Client: The target is 2-amino-4-hydroxy-6-hydroxymethyldihydropteridine pyrophosphokinase from Alistipes indistinctus.

Target sequence: MARVILLTGGNLGDVRATLAGARLKLAERVGAETAASSLWESPPWGFEAPEQFLNQVLIFETALEPEHVLDICQQIEREAGRIRPRAADGIATGTGCQAGAGCNKTAGADHEAMGRQYGSRTLDIDILFYDDRVIDTPRLTVPHPLMQQRGFVLRPLCEVLPGFMHPVLHKSVRQLLDELSE

Starting minibinder: QSEDDEFDEEAREAYEFLLEFARRLGLSPELVKRLFRREYRIIKRRGGYKPSSFVMGMIERLMRAARRQ

This is the structural model for those sequences.
Amino acid sequence: MARVILLTGGNLGDVRATLAGARLKLAERVGAETAASSLWESPPWGFEAPEQFLNQVLIFETALEPEHVLDICQQIEREAGRIRPRAADGIATGTGCQAGAGCNKTAGADHEAMGRQYGSRTLDIDILFYDDRVIDTPRLTVPHPLMQQRGFVLRPLCEVLPGFMHPVLHKSVRQLLDELSE
Amino acid sequence: QSEDDEFDEEAREAYEFLLEFARRLGLSPELVKRLFRREYRIIKRRGGYKPSSFVMGMIERLMRAARRQ
């Protein structure tokens, strides 16, 4: 069994429901959930920022290899996008969901028609860590690159694993977060 | 958009948005260009570009830069 640490996030549509659905699917397909952070709003928007962006860190015990976990994460992301109709492309593809079989979230489709909502996304699932392994393949980089520069990663992660040592940077999550604030 | 493209349409639109965002913070466009190119290259290499996570990370970087002078 290995410990896999994931970050979920989104800012389009009913974000809370989307993240809750992803959490359930991950528990069914990846393994037993052992910890979950609160939902974190990030970053604080100071002016004409996008809609609310929420992130959550989830921790699972898994028997799956890292690339299999990645496949599952990508499948769950596509399922969330598959139920999000797009004005032109969704109809043209003729996939089952775009054929009107319970697809909804018309507001989500409107947001995707234009780049007006920069950073809008139904669901992102990132692999932050897989035990203390360092993985660098064409498909997967673990620990997640740039995470030490991202408060939306470090804050929820620090809530549940403040003492975890980054296997490359040799700093705890708490240290990484403190350095980001400086 | 393909990860083989240097900038797809969404990445270009994100870049233009970030330029305007940075201008309102009093940051130079050269800083935005440098950070965007560097981070885009890193994310593109890992085999998946996720526009919202990328833009959110850039917004945080720019806000921190504005606070530090």
């Amino acid at each position: 069994m290995a410990r896999v640490i994931l970050l979920t996030g989104g800012n389009l549509g009913d974000v809370r429901a989307t993240l809750a659905g992803a959490r359930l699917k991950l528990a069914e397909r990846v393994g037993a959930e052992t910890a979950a952070s609160s939902l974190w709003e990030s970053p604080p928007w100071g002016f004409e920022a996008p809609e609310q962006f929420l992130n959550q860190v989830l921790i699972f015990e898994t028997a799956l290899e890292p690339e299999h976990v990645l496949d599952i994460c990508q499948q769950i992301e596509r399922e969330a996008g598959r139920i999000r109709p797009r004005a032109a492309d969704g109809i043209a593809t003729g996939t089952g969901c775009q054929a009107g079989a319970g697809c909804n979230k018309t507001a989500g489709a409107d947001h995707e028609a234009m780049g007006r909502q920069y950073g809008s996304r139904t669901l992102d699932i990132d692999i932050l860590f897989y035990d203390d392994r360092v993985i660098d393949t064409p498909r997967l980089t673990v620990p997640h690159p740039l995470m030490q520069q991202r408060g939306f990663v470090l804050r929820p992660l620090c809530e549940v694993l403040p003492g975890f040592m980054h296997p490359v940077l040799h700093k705890s999550v708490r240290q990484l977060l403190d350095e980001l604030s400086e | 958009q393909s990860e083989d493209d240097e900038f797809d349409e969404e990445a270009r639109e994100a870049y233009e948005f970030l330029l305007e965002f940075a201008r309102r913070l009093g940051l130079s466009p050269e800083l935005v260009k440098r950070l965007f190119r560097r981070e885009y290259r890193i994310i593109k290499r890992r085999g998946g570009y996720k526009p919202s996570s990328f833009v959110m990370g850039m917004i945080e970087r720019l806000m921190r830069a504005a606070r530090r002078q």

Consultant: All structures and binding effects here are predicted by computation, not measured in a laboratory.

Client: Against the starting design, is F17I+F21M+R45K+G57V a predicted gain, loss or neutral for binding?

Consultant: A loss. In the binder's first helix, F17 originally rests on target Y118 and F21 on target F47, while R45 and G57 only graze the target. The mutant cannot be placed reliably, so its contacts are unknown. Removing two aromatic rings may be the cost, but no mutation is isolated. The starting design remains the template, meaning the best design so far.

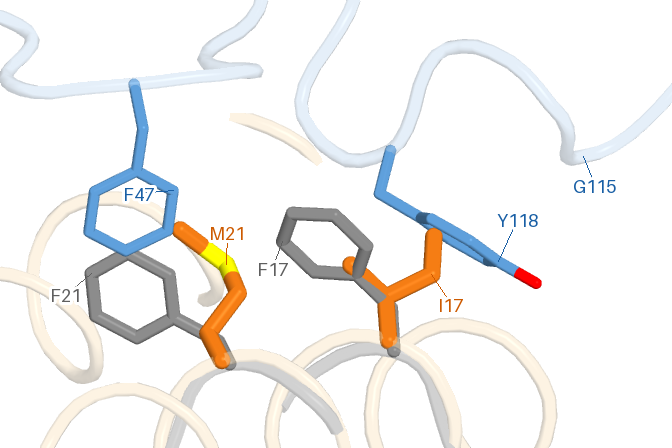
F21M and F17I are overlaid on the template's pose near target F47 and Y118, with old side chains gray, new ones orange and target residues blue. Dashes in these pictures mark polar contacts in a single prediction; the text goes by what most predictions agree on, which may be fewer bonds.

Client: True or false: compared with the template, A14S+E39R+I42N+R68Q changes predicted binding very little.

Consultant: False; it deteriorates. E39 and I42, in the binder's second helix, both lie against target L146, whereas A14 and R68 are peripheral. No dependable pose emerges. Polar asparagine plausibly suits that leucine less than isoleucine does, though the charge reversal at 39 could also matter.

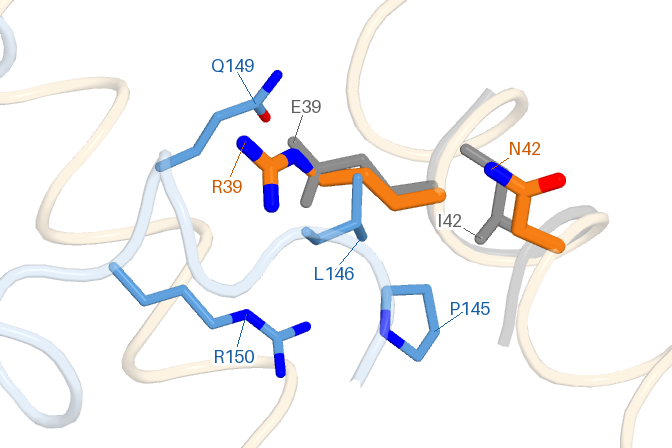
E39R and I42N are overlaid on the template's pose near target P145, L146 and R150.

Client: Tell me whether M63Q leaves predicted binding better or worse.

Consultant: Better, and this mutant becomes the template. In the third helix, methionine only brushes target P44, and glutamine only brushes target W45, so the contacts do not explain the gain.

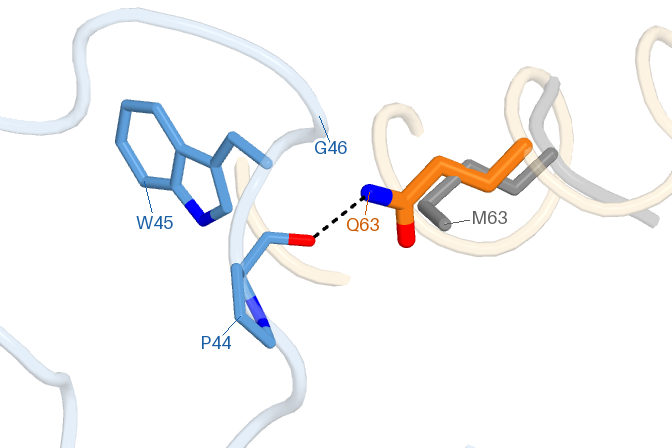
M63Q is shown near target P44, W45 and G46.

Client: True or false: E10D is expected to weaken binding.

Consultant: False; predicted binding barely shifts. This first-helix side chain shortens but keeps its charge and its marginal contact with target Y118. Binder I43 picks up a contact with target P145, to no evident benefit. The template stays.

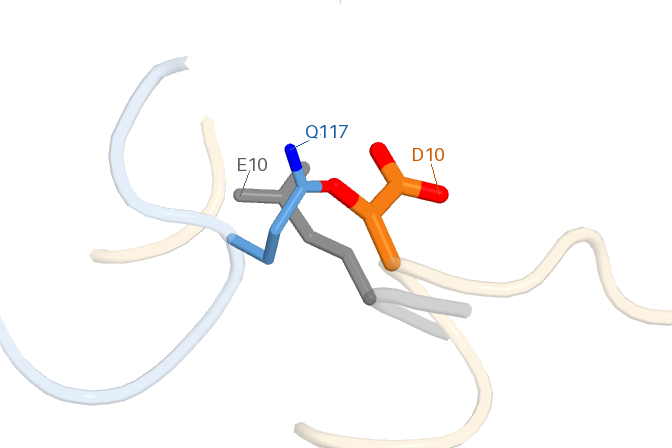
E10D is shown near target Q117.

Client: Label K50R+S52Q+R61E as a predicted gain, loss or neutral.

Consultant: Gain, and all three carry forward. In the loop before the third helix, R50 keeps lysine's salt bridge to target E77 and hydrogen-bonds to the target I125 backbone, despite lying near the like-charged target R121. Just beyond it, Q52 trades serine's contact with target F53 for target G10 and the R121 backbone, while bonding to target D124 through its own backbone. E61 loses arginine's hydrogen bond to target Q149. Glutamine's longer reach may help, but the credit cannot be divided.

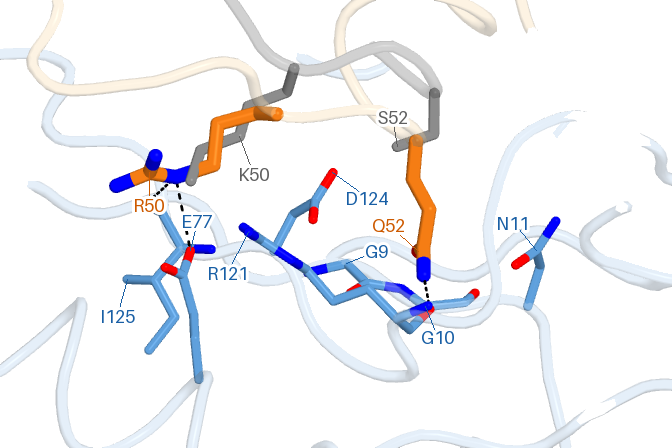
S52Q and K50R are shown with target G10, E77, R121, D124 and I125.

Client: True or false: E6P+E16R+I43L+I59H makes little difference to modelled binding.

Consultant: False; it worsens, so the template stands. Binder positions 6 and 16 have no lasting target contact either way. L43 sits more firmly on target P145 and L146, and H59 keeps isoleucine's contact with target W45, but the first helix loses contacts with target R82, M114 and F47. Proline at 6 might disturb that helix.

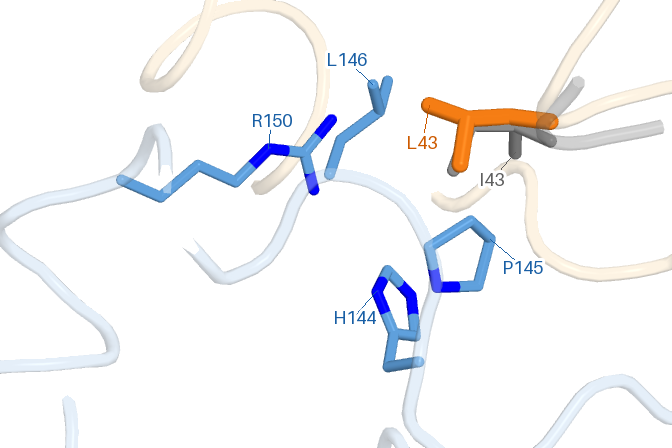
I43L is shown with target H144, P145, L146 and R150.

Client: Is I42K predicted to bind better or worse than the template?

Consultant: Far worse. Binder I42 nestles against target P145 and L146, and the lysine mutant has no reliable pose. Since this mutation stands alone, it suggests that the nonpolar patch tolerates a charge at 42 poorly.

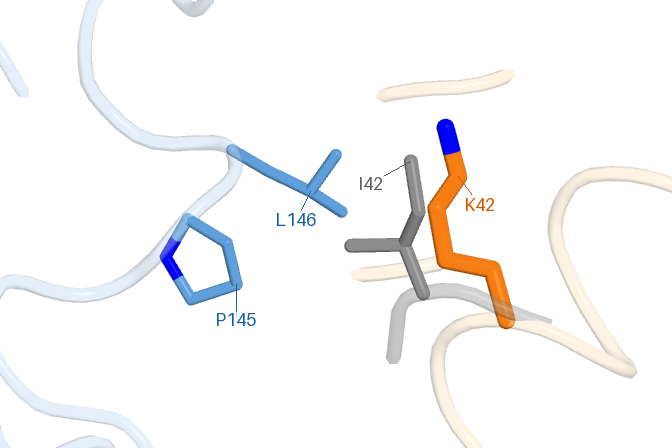
I42K is shown beside target P145 and L146.

Client: True or false: R12Y+R24Y+I42W+E60Y gives a weaker binder in the predictions.

Consultant: True, much weaker, with no trustworthy placement. Binder R12 has no stable partner, but R24 lies on target F47, I42 fits the nonpolar patch, and third-helix E60 hydrogen-bonds to the backbone of target G151 and F152. Bulky rings may fit these sites badly, though no single one can be blamed.

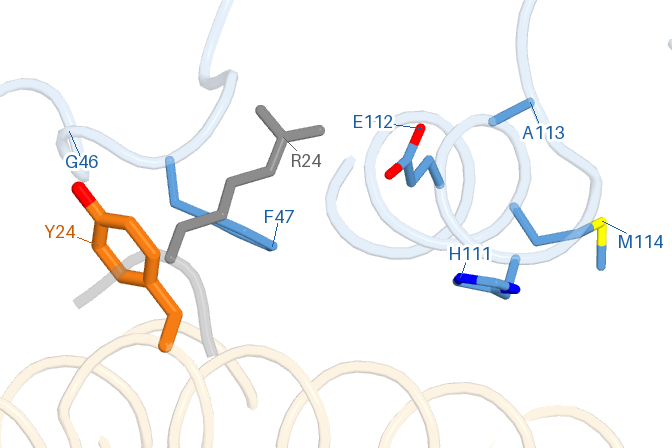
R24Y is shown near target F47, H111 and M114.

Client: Is F17I alone a gain, loss or neutral for computed binding?

Consultant: A loss. Phenylalanine touches target W45, M114 and Y118, whereas isoleucine holds no steady contact, and binder E20 and F21 also lose target M114. The broad ring seems necessary to span this cluster of aromatic and methionine side chains. F17 stays.

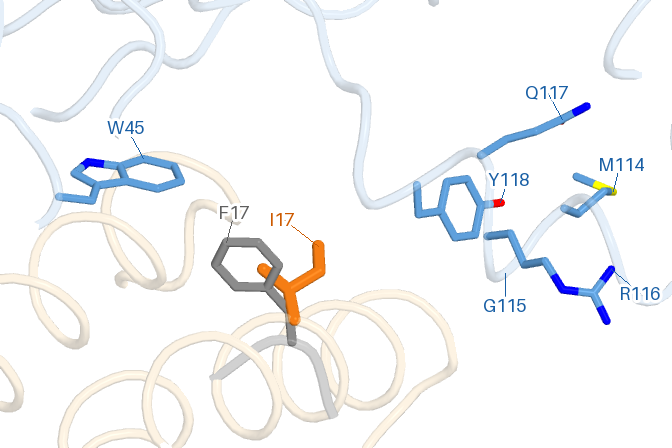
F17I is shown with target W45, M114 and Y118.

Client: True or false: F21Y+I43H+R46H+V55W leaves predicted binding nearly unchanged.

Consultant: False; it deteriorates sharply. Y21 keeps target F47 but loses W45 and M114, and H43 loses isoleucine's light contacts. In the second helix, H46 stays on target T141 and H144 but lacks arginine's salt bridge to target D126. Third-helix W55 adds target M114 to valine's contact with Y118, while binder F17 loses target W45 and Y118. Tryptophan may be displacing F17, but that is an inference from a combined mutant.

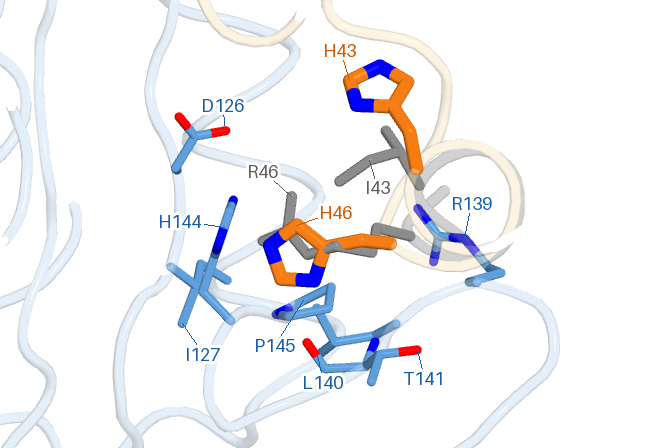
R46H and I43H are shown with target D126, T141, H144 and P145.

Client: Tell me whether E13V+R46F+R50M+G57M is expected to bind better or worse.

Consultant: Far worse, and its pose is uncertain. In the template, E13 leans on target Y118, R46 and R50 form salt bridges to target D126 and E77 respectively, and third-helix G57 lies just by target R150 and F152. Nonpolar replacements cannot supply those salt bridges, and methionine may not fit where glycine sits.

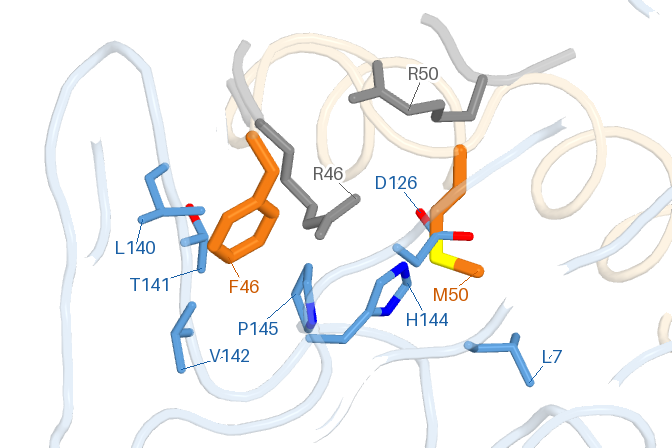
R50M and R46F are overlaid on the template's pose near target D126, T141, H144 and P145.

Client: True or false: E39D+R50V+S53R+E61G weakens predicted binding.

Consultant: True, and by a lot. D39 retains target L146, and G61 gives up only a faint contact with target Q149. V50, however, loses arginine's hold on target E77, D124 and I125. Third-helix R53 replaces serine's hydrogen bond to target D126 with a salt bridge and reaches target L7. Those additions do not rescue the mutant; the loss at 50 or crowding at 53 may outweigh them.

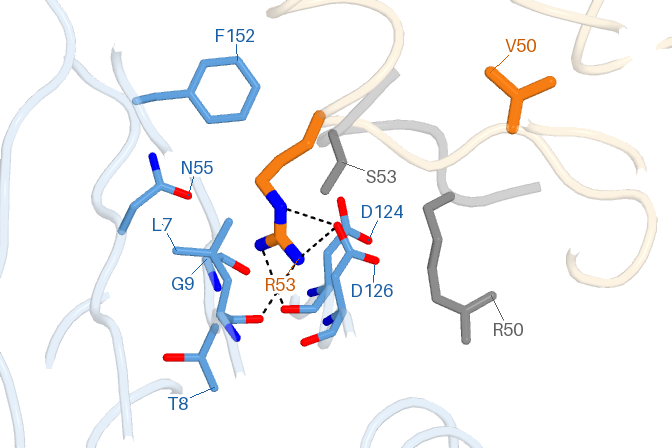
S53R and R50V are shown with target L7, D124, D126 and F152.

Client: Label the predicted effect of R46H+M56Q as gain, loss or neutral.

Consultant: Gain, and both join the template. H46 gives up the salt bridge to target D126 but hydrogen-bonds to the backbone of target I127 and T141. In the third helix, Q56 preserves methionine's packing against target F53 and F152 and adds a hydrogen bond to target N55. Both seem to supply well-placed polar groups, though neither is isolated. R46H also appears in an earlier, much poorer mutant, so a losing combination need not rule out its members.

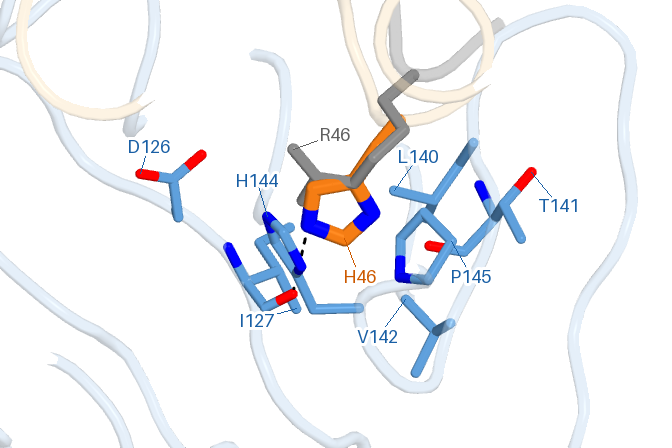
R46H is shown with target D126, I127, T141, H144 and P145.

Client: True or false: Q52Y+G57L has little effect on computed binding.

Consultant: False; it falls steeply, with no credible pose. Binder Q52 hydrogen-bonds to the backbone of target N11 and R121, which a rigid tyrosine may be unable to copy. Leucine at 57 may also crowd target R150 and F152, which glycine only skims.

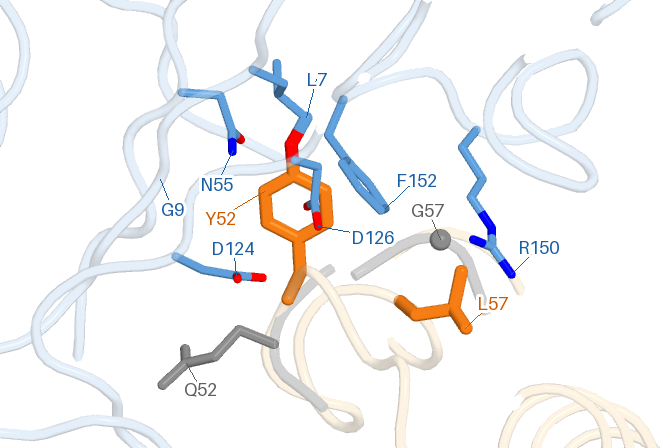
Q52Y and G57L are shown near target D124, R150 and F152.

Client: Does F7I+G57E leave predicted binding better or worse?

Consultant: Far worse. First-helix position 7 has no persistent contact before or after. E57 presses against target R150 and F152 and forms a salt bridge with that arginine, yet the second helix loses contacts with target L140, H144 and L146. Every mutant so far that replaces G57 fares worse, suggesting little room there, although each carries other mutations too.

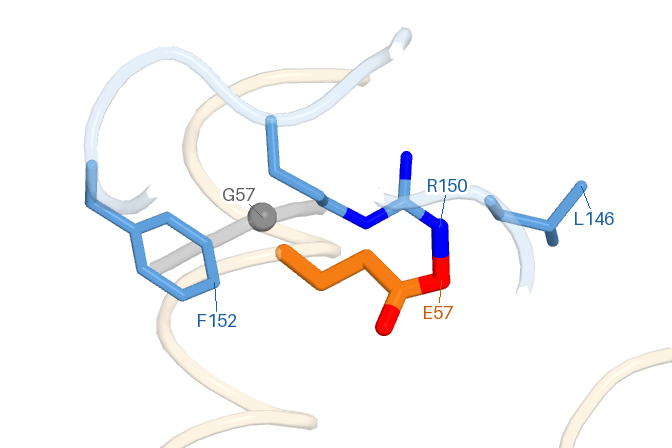
G57E is shown with target L146, R150 and F152.

Client: True or false: G47A is predicted to make the binder weaker.

Consultant: True, much weaker. The backbone of this loop glycine hydrogen-bonds to target Q74 and the R139 backbone. With alanine, it bonds to the target P138 backbone instead, the pose shifts, and binder R45 loses its backbone bonds to target L140 and T141. Glycine probably permits a turn or close approach that even a methyl group disrupts. G47 stays.

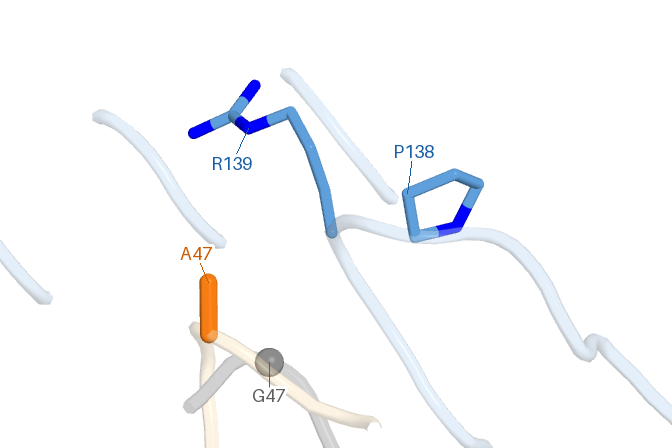
G47A is shown near target P138 and R139, with the template overlaid on the mutant's pose.

Client: Is E10D+I43L+G48A+R50K a predicted gain, loss or neutral?

Consultant: A gain, and all four are kept. D10 leaves target G119 and S120 but forms salt bridges with target R84 as well as R82. L43 moves from target H144 to L146, and loop residue A48 settles on target P145, where glycine only grazes target R139. K50 keeps the links to target E77, D124 and I125 without arginine's close approach to target R121. Better charge pairing and nonpolar packing may both contribute, though E10D alone is neutral in an earlier template.

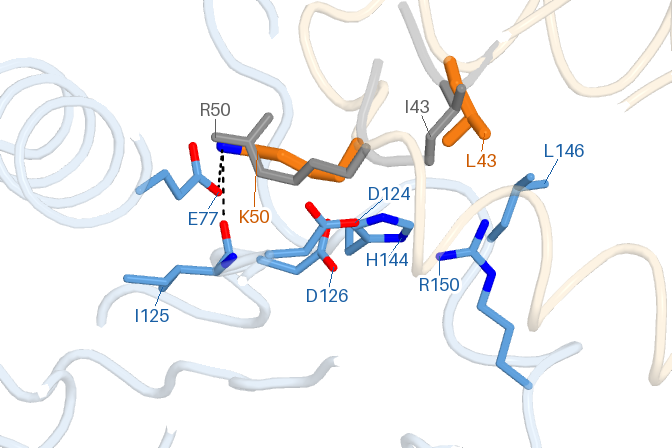
R50K and I43L are shown with target E77, D124, I125, H144 and L146.

Client: Which design is best overall?

Consultant: That last mutant, which is predicted to bind far better than the start and has a confidently modelled interface. It carries E10D+I43L+R46H+G48A+S52Q+M56Q+R61E+M63Q, with position 50 back to lysine.

Its sequence: QSEDDEFDEDAREAYEFLLEFARRLGLSPELVKRLFRREYRILKRHGAYKPQSFVQGMIEELQRAARRQ

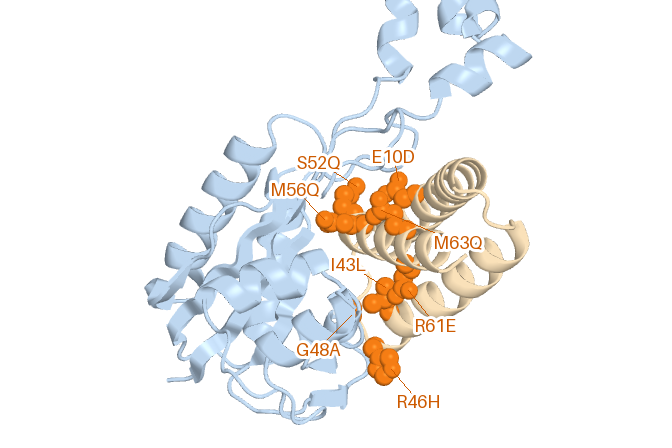
The final complex is shown with the target pale blue, the binder pale orange and side chains that differ from the start as orange spheres.

Client: What does this target want from a binder?

Consultant: The predictions favor two nonpolar patches around a polar center. Binder F17 and F21 present aromatic rings to the cluster of target W45, F47, M114 and Y118. Binder I42, L43 and A48 present modest aliphatic side chains to target P145 and L146. Of these, F17 and I42 have the clearest support, from single mutations.

In the center, the predictions favor a positive side chain at 50 for target E77, with Q52 and a small S53 bonding around target R121, D124 and D126. Binder H46, Q56 and E60 add hydrogen bonds to target T141, N55 and the backbone of G151 and F152, respectively. At the edges, an acid at 10 pairs with target arginines, and glutamine is preferred to methionine at 63.

They disfavor removing the ring at 17, placing lysine at 42 and replacing G47 even with alanine. Combined mutants also argue, less directly, against nonpolar residues at 50 and anything larger than glycine at 57. A new salt bridge is no guarantee of better predicted binding when established contacts are lost along with it.